Nanobody variants against an anti-sigma factor antagonist

The target is an anti-sigma factor antagonist from Streptosporangiaceae: MTTRLGVTVSHEATHTLVTLTGELDVISGERLSTVFGKLSEEGGTRLVVDASELTFCDSMGLRLLLEAHDRAVEAGGFMKLAGVRGVFRRILTVTGLHAAFPIYETLADALETLDD

The starting nanobody, numbered sequentially along its chain: QWQLVESGGGLVQAGGSLRLSCTASGFLSGVDIMGWYRQTAGNEREWVAFIFGEGFRIYADSVKGRFTISRDNAKNTVYLQMNSLKPEDTAVYYCAAQTLSELEVSWGQGTPVTVSS

Predicted complex (target, then binder):
Amino acid sequence: MTTRLGVTVSHEATHTLVTLTGELDVISGERLSTVFGKLSEEGGTRLVVDASELTFCDSMGLRLLLEAHDRAVEAGGFMKLAGVRGVFRRILTVTGLHAAFPIYETLADALETLDD
Amino acid sequence: QWQLVESGGGLVQAGGSLRLSCTASGFLSGVDIMGWYRQTAGNEREWVAFIFGEGFRIYADSVKGRFTISRDNAKNTVYLQMNSLKPEDTAVYYCAAQTLSELEVSWGQGTPVTVSS
Repeated sequence: MTTRLGVTVSHEATHTLVTLTGELDVISGERLSTVFGKLSEEGGTRLVVDASELTFCDSMGLRLLLEAHDRAVEAGGFMKLAGVRGVFRRILTVTGLHAAFPIYETLADALETLDD
Repeated sequence: QWQLVESGGGLVQAGGSLRLSCTASGFLSGVDIMGWYRQTAGNEREWVAFIFGEGFRIYADSVKGRFTISRDNAKNTVYLQMNSLKPEDTAVYYCAAQTLSELEVSWGQGTPVTVSS
């Protein structure tokens, strides 16, 4: 089974940007789980996830995103989803879990909400 | 398609408790998420609590700390324990089973819950 998920982490002044490219599934999700775990250990609790290039997400991927969101919120931070579109948007809409995250059409919109 | 039957709804005073049950019968294949939604008159259904696979649970902020979702795999049954009920919890509660690979949601018929002040 060959899967491809690009995960890029960029530490910004007011937040951590996590950029997802490709497919998030049970295999590729281990990498993302490791990234979220490391960010949590480093005190990274102000997360913006750019999902604009995410083309697939299964239930394991959805669980990982929900776990990371819960962890950030419990630590007094947040996890915002940006660029939600295509199949990923349909999955969130069908499940109703679009209401479980702060979701933004564009990265620029999500970044505008970071005034703290 | 799954056949989902809810039970346990009713009238209860604020501060009280109810336990909803949802039993799945028929053919269960490819289900990723089971859980509960609720709907008030004039509004869209909103999610309340979900359980994934064998353990991960999530709750809407409005019910976190008061509601608990659980599952009995031997009985193909998912439960929602609702404690410290508020009038705002008044709604028709629906059980749902979801298959993400096919983007499908199966719904039960709904069980009304009324919380009086």

Every structure and binding outcome here comes from computation, not measurement.

What happens when the nanobody takes the CDR2 mutation I58L?

Prediction: The variant is predicted to bind worse than the starting design. I58 rests against the target's L66, whereas the leucine variant cannot be placed reliably. The two side chains are the same size, so shape may matter here.

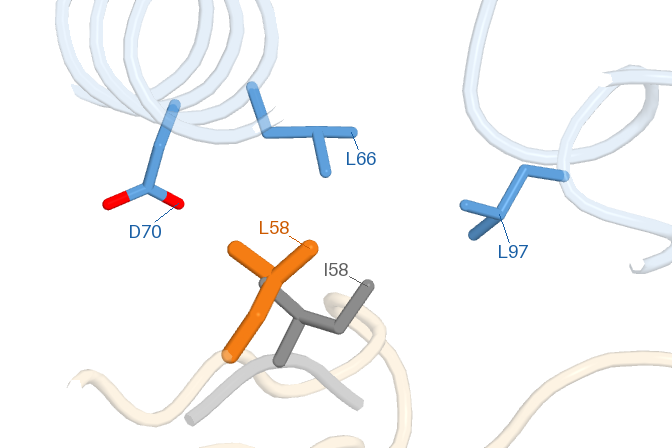
I58L near target L66, D70 and L97, with the old side chain gray, the new one orange and target residues blue. In every panel, a dashed line is a polar contact in that particular model; the text goes by what most predictions agree on, which may be fewer bonds.

How does L103V, in CDR3, compare?

Prediction: It comes out behind. L103 lies against the target's R90 and I91. The shorter valine may not reach them, though there is no dependable model to confirm this.

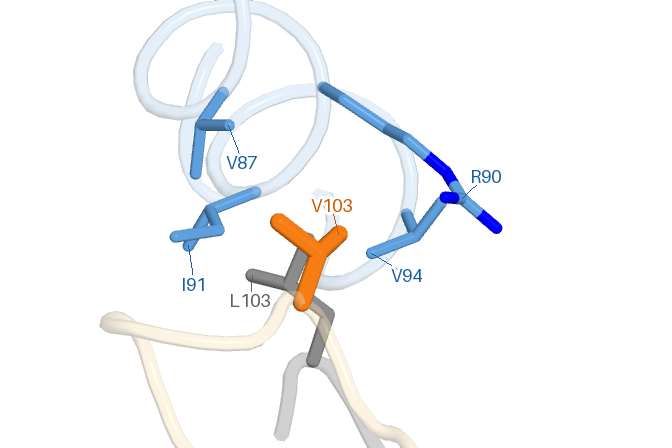
L103V beside target R90, I91 and V94.

What does V105Y do further along CDR3?

Prediction: The modelled interface deteriorates. V105 makes a nonpolar contact with the target's V94. Tyrosine may be too bulky for that spot, but its placement is uncertain.

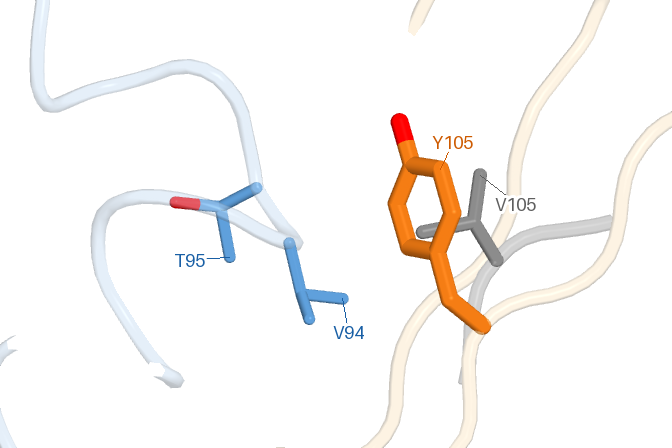
V105Y with target V94 and T95.

What if I58V and L103T are made together?

Prediction: The pair is predicted to bind worse. Both mutations trim nonpolar surface that met the target, at L66 and at R90 and I91 respectively. No clear binding mode emerges, and their effects cannot be separated.

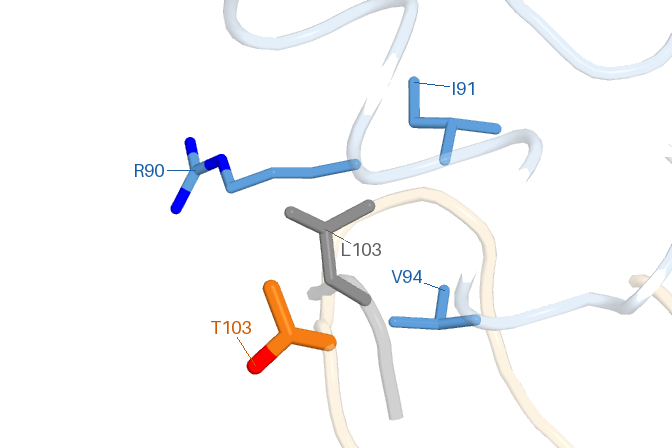
L103T near target R90, I91 and V94.

How does the CDR2 mutation F50P fare?

Prediction: It comes out ahead and becomes the current lead. F50 sits against the target's L97, which proline only grazes. The contacts do not explain the gain.

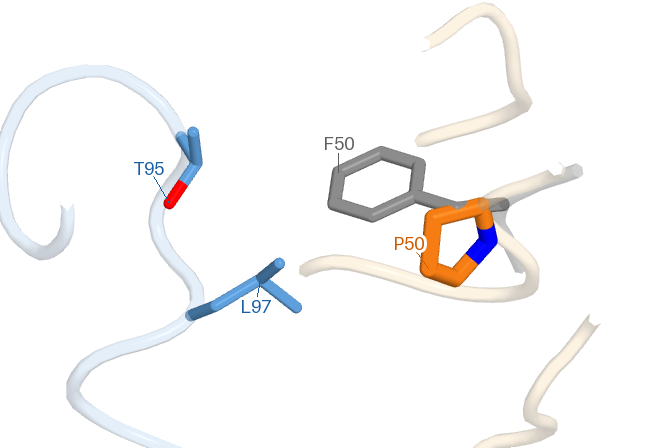
F50P beside target T95 and L97.

What follows from adding E54W and L103Y to the current lead?

Prediction: The modelled interface deteriorates. E54, in CDR2, forms a salt bridge with the target's R63 that tryptophan cannot make, while tyrosine adds bulk where L103 meets the target's R90 and I91. Either could be responsible, and the new contacts are unresolved.

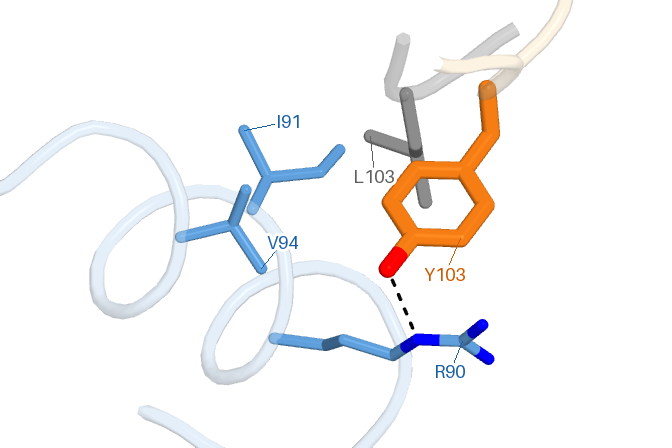
L103Y with target R90, I91 and V94.

What is the effect of F52Q in CDR2?

Prediction: This variant is predicted to bind far worse. F52 spreads across the target's helical residues S59, L62, R63 and L66. Flexible, polar glutamine probably cannot replace that broad ring, and the nanobody finds no convincing position.

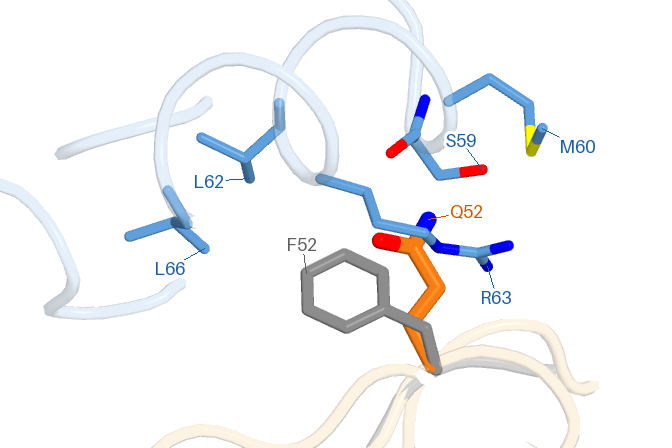
F52Q laid onto the earlier design's pose, near target S59, L62, R63 and L66.

How does P50F do alongside F56W?

Prediction: The combination falls far behind the current lead, with no trustworthy placement. F56, in CDR2, covers the target's R63, L66 and E67, where a larger ring may fit poorly. Reversing the earlier gain at binder position 50 may also contribute.

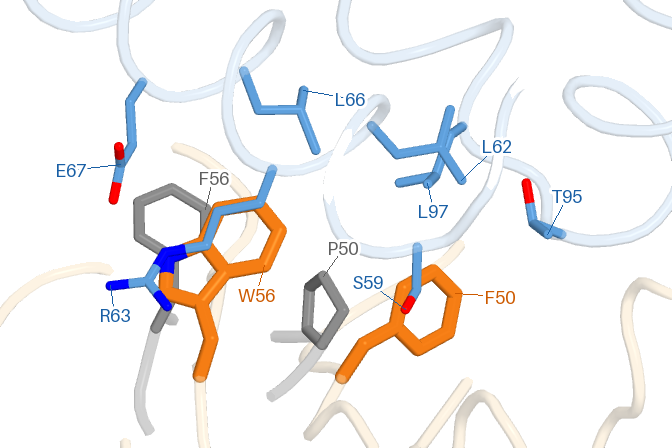
F56W and P50F among target R63, L66, E67 and L97.

And P50Y with F52Q?

Prediction: The modelled interface deteriorates sharply, leaving the arrangement in doubt. F52Q alone already causes a large drop, so little can be learned about tyrosine replacing the proline beside the target's L97.

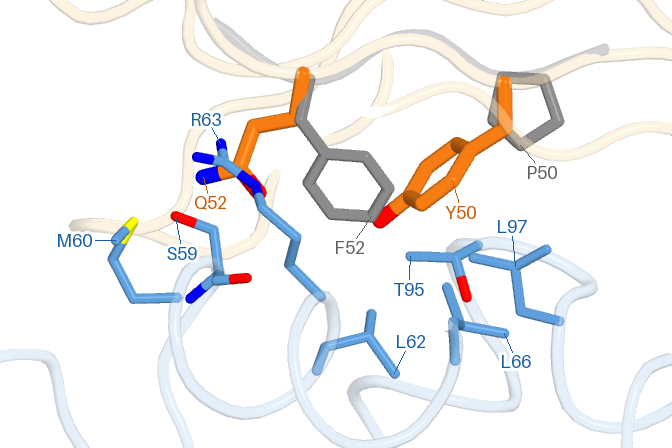
F52Q and P50Y overlaid on the earlier design's pose, with target S59, R63, L66 and L97.

What does D32T change in CDR1?

Prediction: Binding is predicted to be much worse. D32 sits against the target's S59 and hydrogen-bonds to it. Threonine can also form hydrogen bonds but may lack the carboxylate's reach; its own contacts cannot be established.

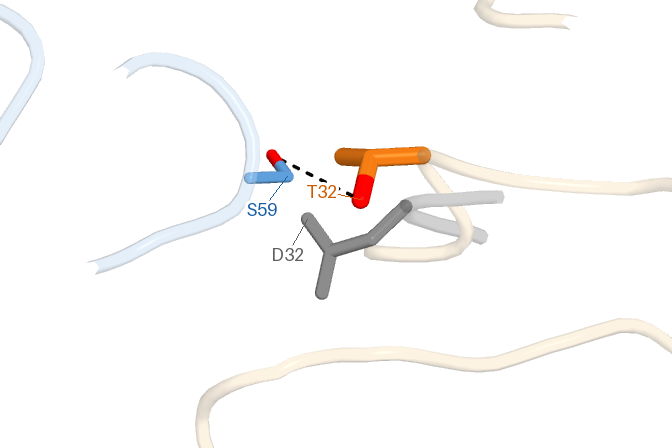
D32T next to target S59.

How do G30R and L103P perform together?

Prediction: They come out far behind, without a settled binding mode. G30, in CDR1, has no consistent target contact, while L103 meets the target's R90 and I91. Removing a glycine or adding a proline could each distort a loop.

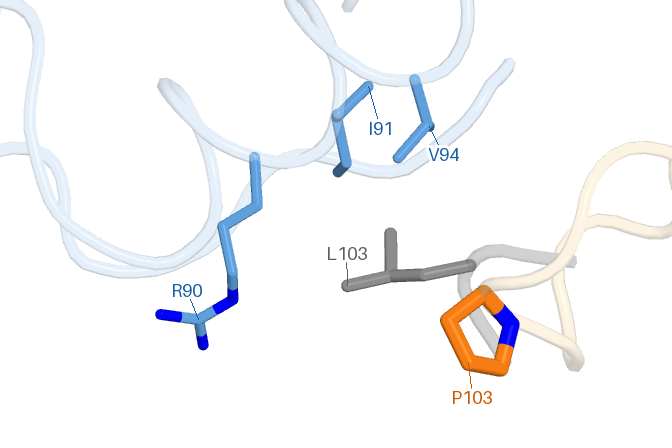
L103P superimposed on the earlier design's pose, near target R90, I91 and V94.

What about Q98I in CDR3?

Prediction: The modelled interface improves, and the current lead now carries F50P and Q98I. Both side chains lie against the target's T95, but isoleucine may better suit its methyl group. Elsewhere, the binder's E54 gains packing against the target's R63.

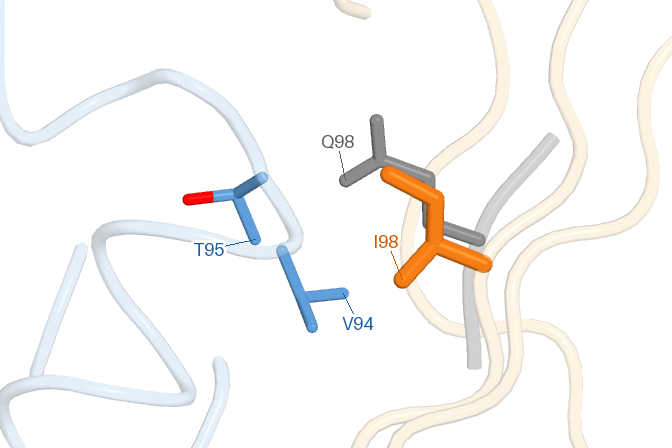
Q98I beside target V94 and T95.

Where does V105I leave the design?

Prediction: It is predicted to bind worse. Isoleucine touches the target's V94 just as valine does, so the extra carbon brings no new partner. The contacts give no clear reason for the decline.

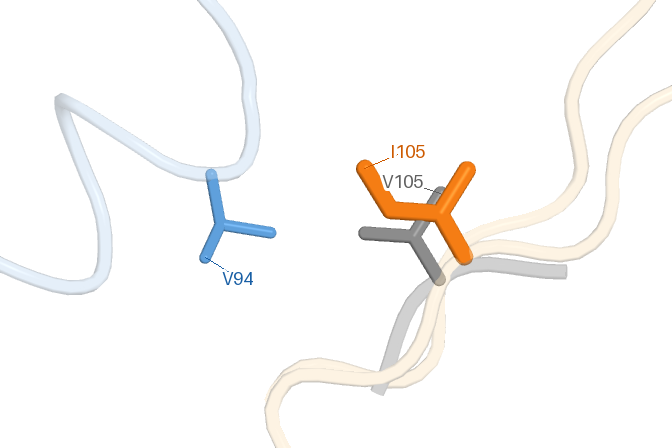
V105I next to target V94.

What happens with F52P plus V105A?

Prediction: The variant comes out behind. F52 covers the target's S59, L62 and L66, whereas proline merely brushes S59, and alanine hardly reaches the target's V94. The binder also loses D32's packing on S59 and E54's packing and salt bridge with R63. New contacts from binder I33 to target T95 and binder I98 to target V94 apparently do not compensate.

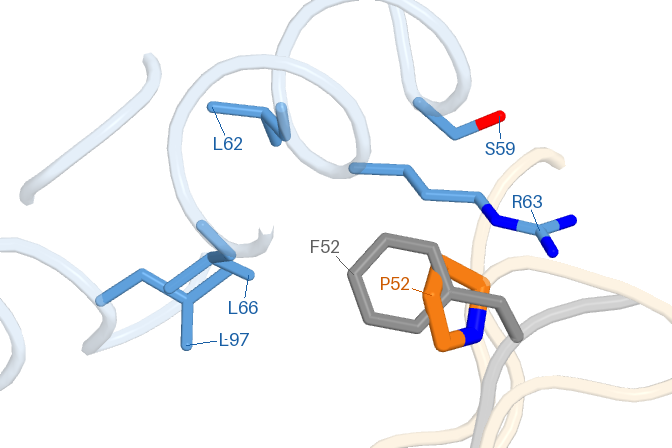
F52P with target S59, L62, R63 and L66.

What if E54Q and F56E move the negative charge along CDR2?

Prediction: The modelled interface deteriorates greatly. E56 takes over the salt bridge to the target's R63 but lacks the ring's contacts with L66 and E67. Q54 only skims the target's M60, and binder D32 loses its packing on target S59. A relocated salt bridge seems insufficient to offset that lost coverage.

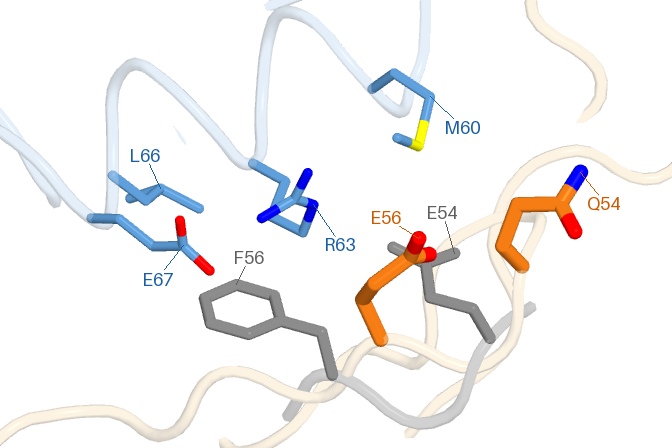
F56E and E54Q near target M60, R63, L66 and E67.

How does P50F fare when paired with E54D?

Prediction: This variant is predicted to bind far better and becomes the current lead, keeping Q98I. F50 restores full contact with the target's L97, D54 keeps the salt bridge to the target's R63, and binder F52 now also lies against that arginine. The shorter acid may let CDR2 settle more snugly, but neither mutation is tested alone in this background.

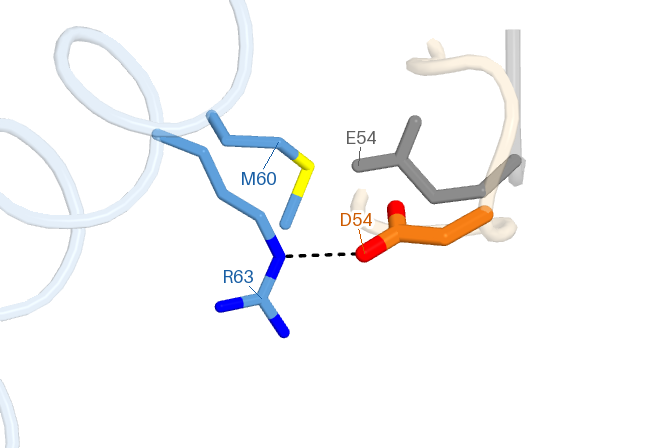
E54D beside target M60 and R63.

What do F52Y and L100M do together?

Prediction: They come out behind. Y52 hydrogen-bonds to the target's backbone at S59 and R63 but gives up L66. In CDR3, M100 reaches the target's D58 and L62 as well as S59, and binder L103 picks up target V94. Losing the nonpolar L66 contact, or burying a hydroxyl, may outweigh these additions.

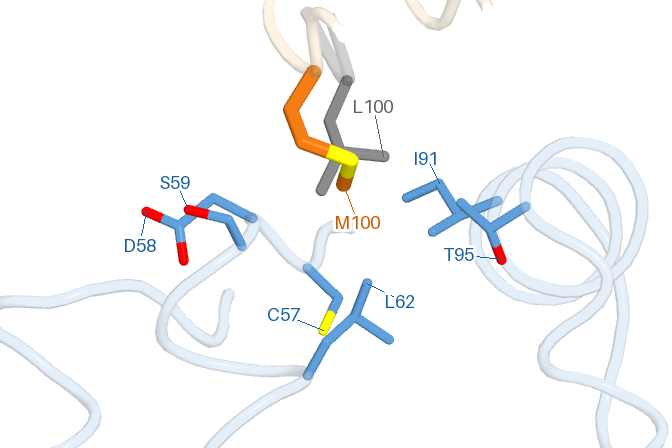
L100M among target D58, S59, L62 and I91.

How does F50V with I58F compare?

Prediction: The modelled interface is about as good as before, and the current lead stays. V50 scarcely meets the target's L97, while F58 keeps the target's L66 and adds D70. Binder W47 also gains target A99. Losses and gains may cancel.

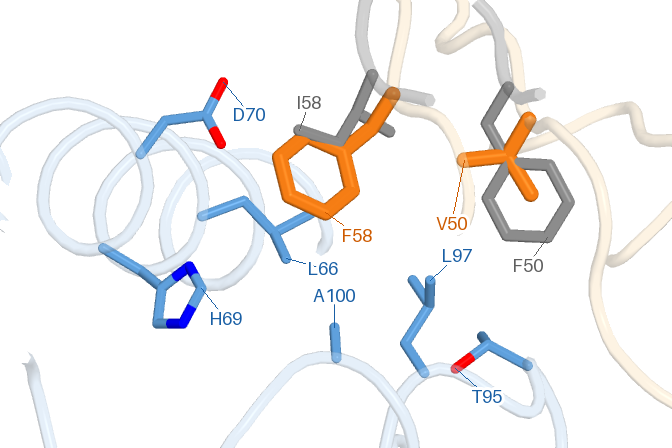
I58F and F50V near target L66, D70 and L97.

The best design overall differs from the start by E54D and Q98I and is predicted to bind far better, with moderate confidence in its modelled interface: QWQLVESGGGLVQAGGSLRLSCTASGFLSGVDIMGWYRQTAGNEREWVAFIFGDGFRIYADSVKGRFTISRDNAKNTVYLQMNSLKPEDTAVYYCAAITLSELEVSWGQGTPVTVSS

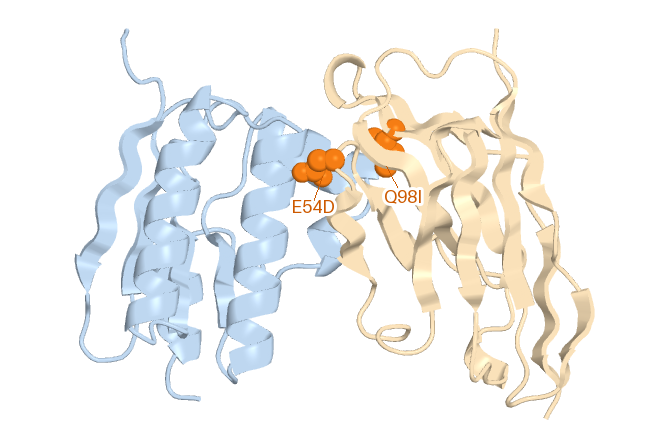
The final complex, with the target pale blue, the binder pale orange and the side chains changed from the start as orange spheres.

What does this target want from a binder?

The predictions favor nonpolar coverage of two helical patches, supported by a few polar links. On the first, binder F52, F56 and I58 together cover the target's S59, R63, L66 and E67, and binder L100 also meets S59. Binder D32 hydrogen-bonds to that serine, while D54 and framework K64 form salt bridges to the target's R63 and D70 respectively.

On the second patch, the binder's aliphatic I98, L103 and V105 cover the target's R90, I91, V94 and T95. Binder W47 and F50 rest on target L97, and framework Y37 hydrogen-bonds to the backbone of target T95. Binder position 50 seems to depend on context: proline comes out ahead in the starting background, yet the best design pairs phenylalanine with D54.

The predictions argue against glutamine at binder position 52, threonine at 32, larger side chains at 105, and even the conservative I58L and L103V. Variants that replace F56 or remove the acid at 54 also fall behind, though always with a second mutation present. Additional contacts alone do not ensure better predicted binding.